The target is a TIM barrel protein from Actinomycetes, and the sequence shown may be just one domain of it. Its site consists of a strand that is open to backbone pairing, flanked by helices and loops bearing hydrophobic side chains.

Target sequence: MLLDLYHLAANGQDVPRAVREEGATAGHCQIADFPGRGEPGSGTLPLAAWLADLRAAGYDGWVGLEYKPTVPTAESFGALPDLI

Starting minibinder, 69 residues: SPPSDEYIRIRINLKKGAALKVRIRREDDDKEVRYIMRFKPDPEDEEARKKARRELVRRLAELVKEDEQ

Here is the predicted structure of the unmutated complex.
């Protein structure tokens, strides 16, 4: 079961609720920022808060970032320390 | 010139002491470059933990820059 927070947010869904209700049973989680599916920090989503909520819900697996960088690739990692 | 359609896939493990796995896939040449970054078990001190994570990410950025040259 994949919990894709980018597409939930892009479709106007209640992401905090989905994380709380589905997080413990998710097999994988995927994120990108919105708008634009860019790197964390390129948009307005509270990704660090959502990942903290995911961990609190009992998810301890992998989180996949799948994005198109808005800057050179090596410069797109600035928000990662806040997520890990 | 660098491809404009680069697609990045990074995997973060949320468990204490886990690895950061980075896979970079470029759509325009169908190549995949992979980095596997491990850090030792997280320090107990919160500020030391944050500093170690920033250092890991700086090292990742340096490796990616070197591969792009």
């Amino acid at each position: 079961m994949l919990l894709d927070l980018y597409h939930l947010a892009a479709n106007g869904q209640d992401v905090p609720r989905a994380v709380r209700e589905e997080g413990a049973t998710a097999g994988h989680c995927q994120i990108a920022d919105f708008p634009g599916r860019g790197e964390p920090g390129s948009g307005t989503l509270p990704l660090a808060a959502w990942l903290a909520d995911l961990r609190a819900a009992g998810y301890d697996g992998w989180v996949g970032l799948e994005y198109k960088p808005t800057v050179p690739t090596a410069e797109s990692f600035g928000a990662l320390p806040d997520l890990i | 010139s660098p491809p404009s359609d680069e697609y990045i896939r990074i995997r973060i493990n949320l468990k204490k002491g886990a690895a950061l796995k980075v896979r970079i896939r470029r759509e325009d040449d169908d190549k995949e470059v992979r980095y596997i970054m491990r850090f030792k078990p997280d320090p107990e001190d919160e500020e030391a933990r944050k500093k170690a994570r920033r250092e890991l990410v700086r090292r990742l950025a340096e490796l990616v820059k070197e591969d792009e040259q």

In the starting design, binder residues Ile8, Ile10, Ile12 and Leu14 form backbone hydrogen bonds with target residues Tyr67, Leu65, Val63 and Gly61, respectively. The binder's helix lies over the target's stretch from Thr73 to Ile84. All structures and outcomes described here are computed predictions, not measurements.

Trial 1. What happens when the binder's first strand takes Tyr7 to Arg and Ile8 to Val?

Result: Predicted binding is improved, and both substitutions enter the running best. Tyr7 rests against target Lys68, whereas Arg7 forms a salt bridge with target Glu66, despite the like charge of target Arg37 nearby. Val8 keeps the backbone bond and the contacts with target Tyr67 and Pro69, but no longer reaches Thr73. The new charge pair may help, though neither substitution is tested alone.

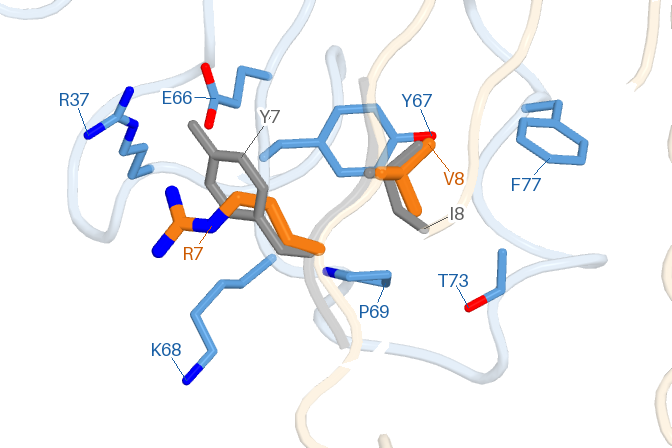
Tyr7 to Arg and Ile8 to Val near target Arg37, Glu66, Tyr67 and Lys68, with old side chains gray, new ones orange and target residues blue. Throughout, dashed lines are the polar contacts of just the one model drawn; the text follows the consensus of the predictions, so the two can differ.

Trial 2. How does Ile10 to Phe, in the middle of that strand, fare?

Result: The variant is a poorer predicted binder than the running best and is dropped. Ile10 nestles among target Leu65, Tyr67, Phe77 and Leu80. Phe retains only Leu65 and Leu80, and the backbone bond to Leu65 disappears. The rigid ring is probably too bulky to fit while the strands stay closely paired.

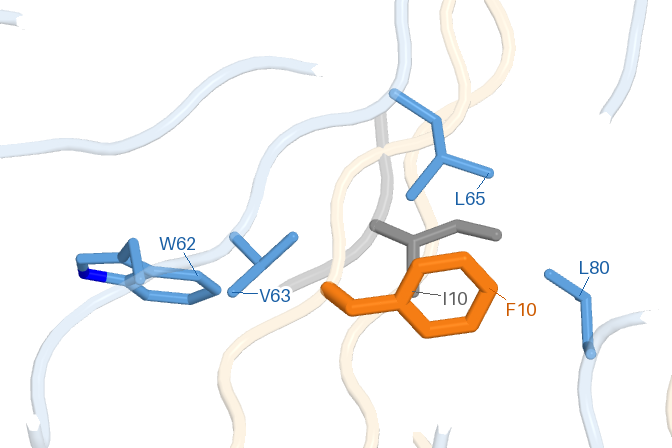
Ile10 to Phe near target Leu65 and Leu80, with the old binder laid onto the new pose.

Trial 3. What follows from Ser1 to Met at the binder's tip, with Val8 to Tyr in its first strand?

Result: Predicted binding is reduced, and neither is kept. Met1 loses the serine's faint contact with target Pro72. Tyr8 meets target Thr73 instead of Tyr67 and Pro69 and gives up its backbone bond, while neighboring binder Arg7 loses its salt bridge. A large ring disturbing the strand pairing is a plausible cause, although the two substitutions cannot be separated.

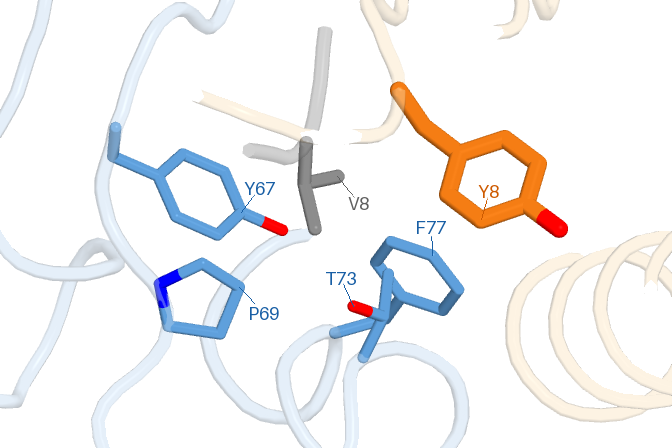
Val8 to Tyr beside target Tyr67, Pro69, Thr73 and Phe77.

Trial 4. What does Lys15 to Ala do in the loop after the binder's first strand?

Result: Predicted binding is essentially unchanged, so the running best stands. Lys15 forms a salt bridge with target Asp60, which alanine only grazes. The bridge seems to add little, as often happens when water competes for both charges.

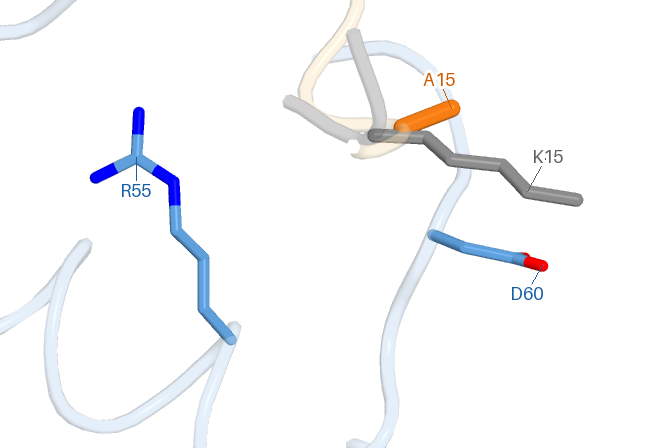
Lys15 to Ala near target Arg55 and Asp60.

Trial 5. How do Glu6 to Leu and Arg7 to Met, early in the binder's first strand, compare?

Result: The variant is about as good a predicted binder as the running best and is not adopted. Leu6 cannot make the glutamate's hydrogen bond to target Thr73, but binder Asp5 supplies one. Met7 trades the salt bridge for contacts along target Glu66, Tyr67 and Lys68, and removes the like charge near Arg37. Gains and losses may cancel.

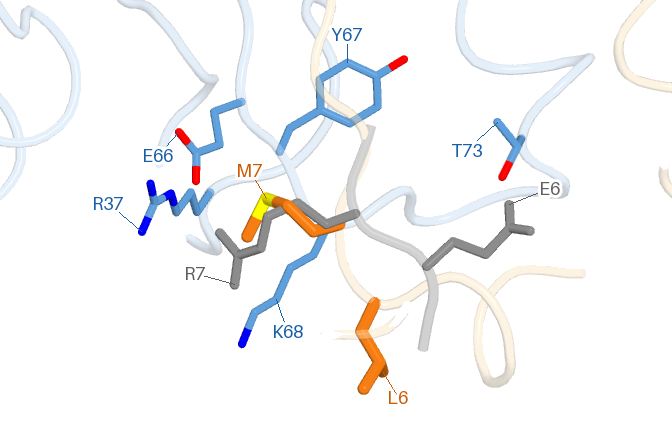
Glu6 to Leu and Arg7 to Met near target Glu66, Tyr67, Lys68 and Thr73.

Trial 6. What if the binder takes Asn13 to Asp in its first strand, Lys15 to Gln in the following loop and Arg53 to Leu in its helix?

Result: Predicted binding stays about level, and none is carried forward. Asp13 lies against target Trp62 as the asparagine does. Gln15 exchanges the salt bridge with target Asp60 for a hydrogen bond to the backbone of Tyr59. Leu53 still touches target Pro81 and Ile84, without the arginine's hydrogen bond. Largely preserved packing may explain the tolerance.

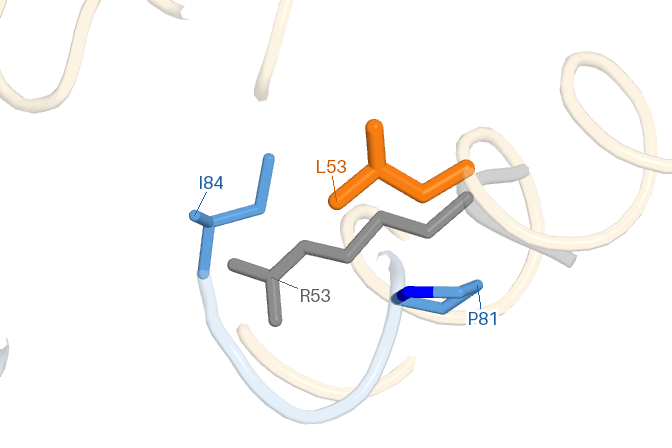
Arg53 to Leu beside target Pro81 and Ile84.

Trial 7. What is the effect of Pro3 to Asp in the binder's opening loop?

Result: There is no appreciable change in predicted binding, and Pro3 stays. The proline only brushes target Val71 and the aspartate finds no lasting partner, so little appears to be at stake.

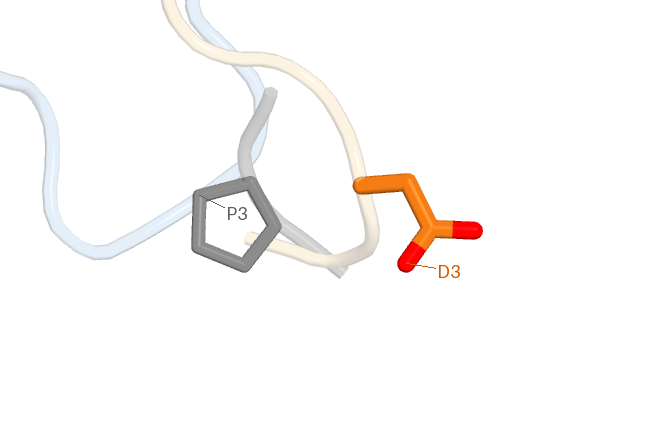
Pro3 to Asp, with the old binder laid onto the new pose and no target residue close enough to draw.

Trial 8. What happens with Ile10 to Arg in the binder's first strand?

Result: Predicted binding is sharply reduced, and Ile10 stays. The variant cannot be placed reliably on the target, so its contacts are unknown. Isoleucine sits among target Leu65, Tyr67, Phe77 and Leu80, and burying a long, charged side chain in such hydrophobic surroundings is likely to be costly.

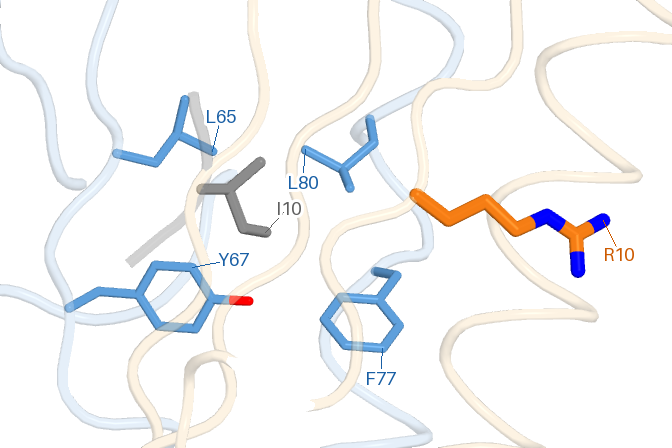
Ile10 to Arg among target Leu65, Tyr67, Phe77 and Leu80, with the variant laid onto the earlier design's pose.

Trial 9. How does Asn13 to Pro, at the end of the binder's first strand, fare?

Result: This is a far better predicted binder, and it becomes the running best. Both residues lie against target Trp62. Binder Leu20 gains contact with target Ile84, but binder Arg7 loses its salt bridge and Ile10 loses touch with target Tyr67 and Leu80. These contacts do not explain so large a gain. Proline restricts backbone rotation and may hold the strand's end in a shape that suits the target.

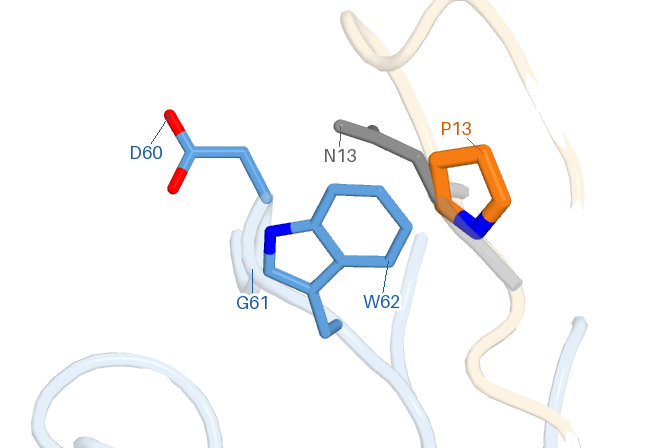
Asn13 to Pro beside target Asp60, Gly61 and Trp62.

Trial 10. What follows from Leu14 to Ala, just past the binder's first strand, with Ile24 to Val in its second?

Result: Predicted binding is greatly reduced, and the pair is dropped. Leu14 reaches among target Leu54, Arg55, Tyr59 and Val63. Alanine keeps the backbone bond to target Gly61 but loses Leu54 and Val63. Position 24 touches target Thr73 either way. A vacated hydrophobic pocket is the likelier cause, though Ala14 is not tested alone.

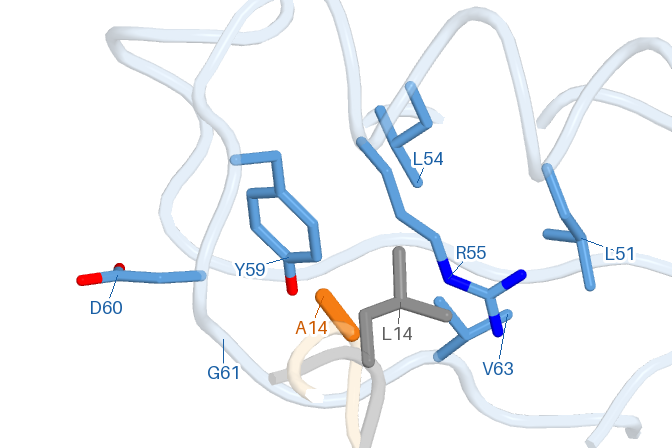
Leu14 to Ala among target Leu54, Arg55, Tyr59 and Val63.

Trial 11. What does Pro13 to Ser do at the end of the binder's first strand?

Result: The variant is a much poorer predicted binder, so Pro13 stays. Serine still touches target Trp62, as does every residue tried here, and contacts are even gained elsewhere. This supports the inference that proline contributes through backbone shape, which the flexible serine cannot enforce.

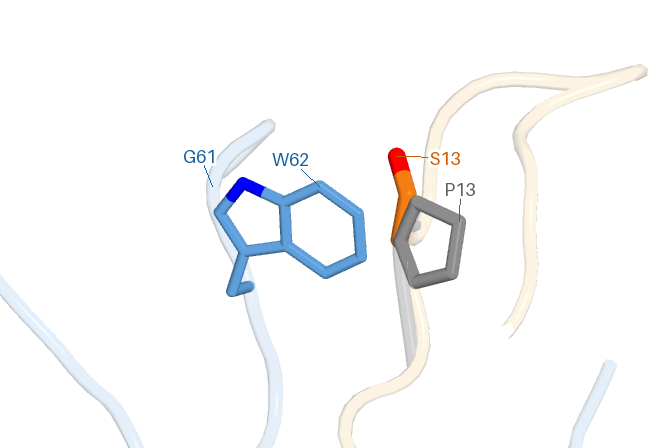
Pro13 to Ser beside target Gly61 and Trp62.

Trial 12. What is the effect of Lys65 to Arg, late in the binder's helix?

Result: Predicted binding is about the same, and the running best stands. Both side chains are long and positive and both rest against target Ala74, so the target probably sees little difference.

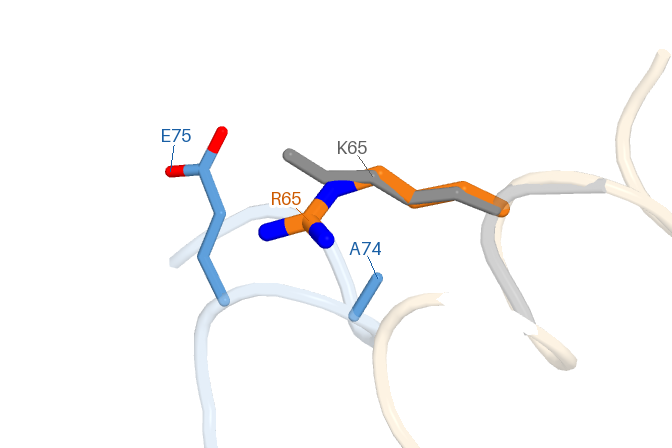
Lys65 to Arg near target Ala74 and Glu75.

Trial 13. What if the binder takes Arg11 to Tyr in its first strand, Ile24 to Val in its second and Glu68 to Met in its helix?

Result: Predicted binding is improved, and all three join the running best. Tyr11 keeps the arginine's contact with target Trp62 and adds His28, two rings that suit an aromatic partner. Val24 still meets target Thr73, while Met68 loses the glutamate's faint contacts with target Thr73 and Ala74. Binder Ile10 also regains target Leu80. Tyrosine offers a plausible explanation, but the credit belongs to the set.

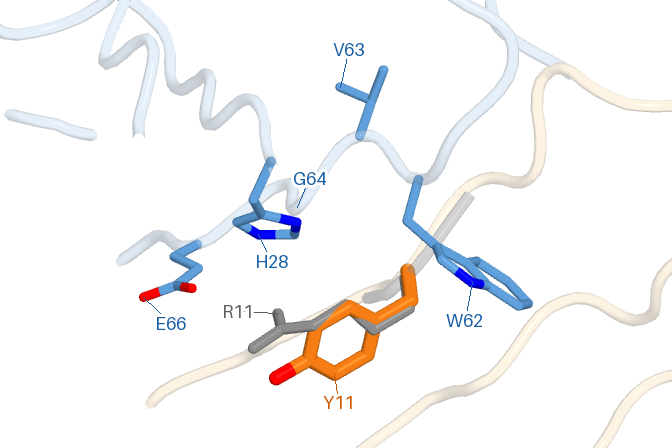
Arg11 to Tyr near target His28, Trp62 and Glu66.

Trial 14. How do Tyr11 to Leu and Arg25 to Thr, in the binder's first and second strands, compare?

Result: Predicted binding is effectively unchanged, and neither is kept. Leu11 holds on to target Trp62 but not His28, and position 25 has no stable target contact with either side chain. The His28 contact therefore looks dispensable.

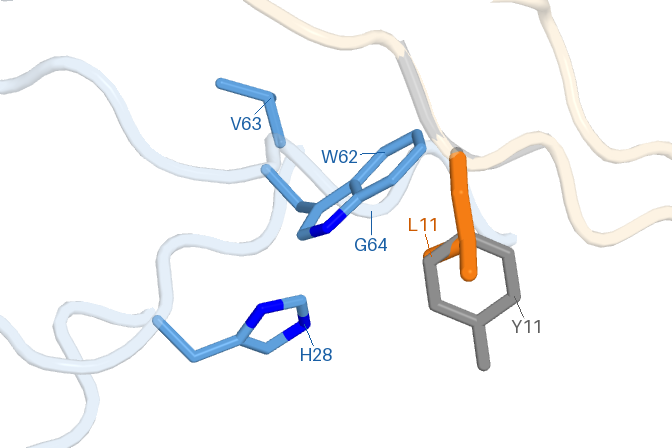
Tyr11 to Leu beside target His28 and Trp62.

Trial 15. What happens when Tyr11 to Leu comes with Ala18 to Pro, in the loop between those strands?

Result: The variant is a comparable predicted binder and is not adopted. Leu11 again touches target Trp62 without His28, and Pro18 loses the alanine's glancing contact with Trp62. Binder Arg9 also loses its salt bridge to target Glu66, with no evident net cost.

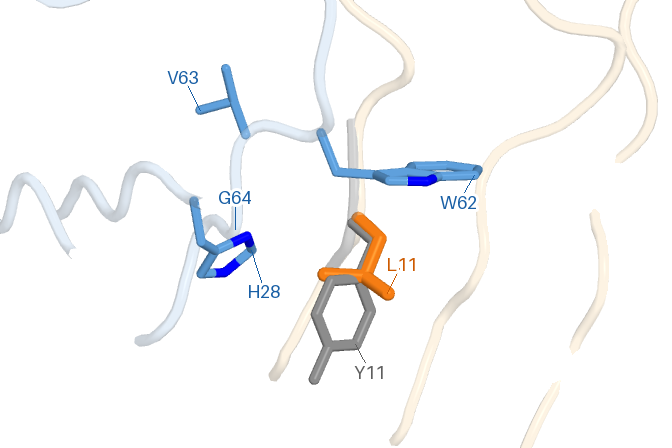
Tyr11 to Leu near target His28, Trp62, Val63 and Gly64.

Trial 16. What follows from Tyr11 to Leu with Arg54 to Ile and Glu62 to Ala, both in the binder's helix?

Result: Predicted binding holds roughly steady, and the running best stands. Leu11 keeps only target Trp62, Ile54 meets target Pro81 as the arginine does, and binder position 62 has no lasting target contact. Leucine's repeated showing suggests that position 11 does not need an aromatic ring.

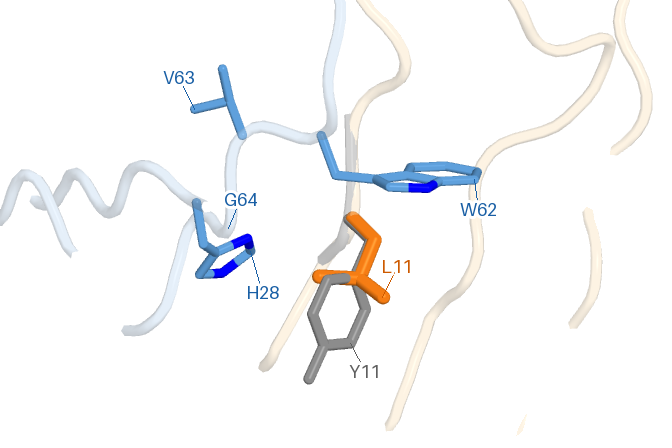
Tyr11 to Leu alongside target His28, Trp62 and Val63.

The overall best is the design from trial 13, a far better predicted binder than the start, with a confidently modelled interface. It carries Tyr7 to Arg, Ile8 to Val, Arg11 to Tyr, Asn13 to Pro, Ile24 to Val and Glu68 to Met.

Final sequence: SPPSDERVRIYIPLKKGAALKVRVRREDDDKEVRYIMRFKPDPEDEEARKKARRELVRRLAELVKEDMQ

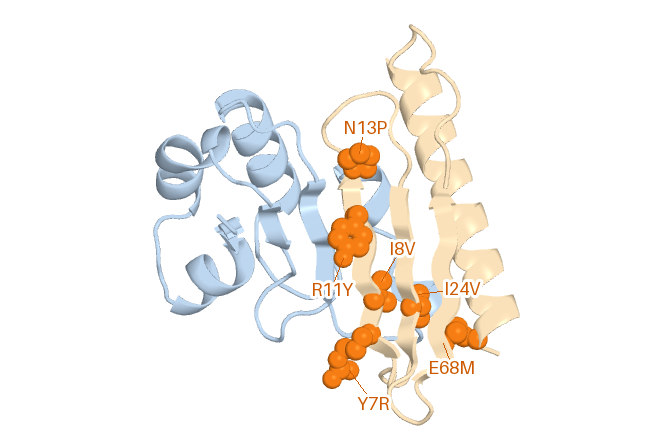
The whole final complex, with the target pale blue, the binder pale orange and side chains that differ from the start as orange spheres.

The predictions favor a binder that pairs its backbone with target residues Gly61 to Tyr67 and presents aliphatic side chains at alternating positions: valine or isoleucine at 8, isoleucine at 10 and 12, and leucine at 14. Position 12 is never varied, so its role rests on contacts alone, as does that of binder helix residues Val57, Leu60, Ala61 and Val64 over target Phe77. Proline at binder position 13 gives the clearest single gain, and either tyrosine or leucine at 11 suits target Trp62.

The salt bridges made by binder positions 7, 9 and 15 appear negotiable, and the substitutions tried at 3, 53, 54 and 65 are tolerated. The predictions disfavor phenylalanine and especially arginine at 10, and giving up the proline at 13 for serine or asparagine. With less certainty, since each comes with a second substitution, they also argue against a bulky ring at 8 and a side chain as short as alanine at 14.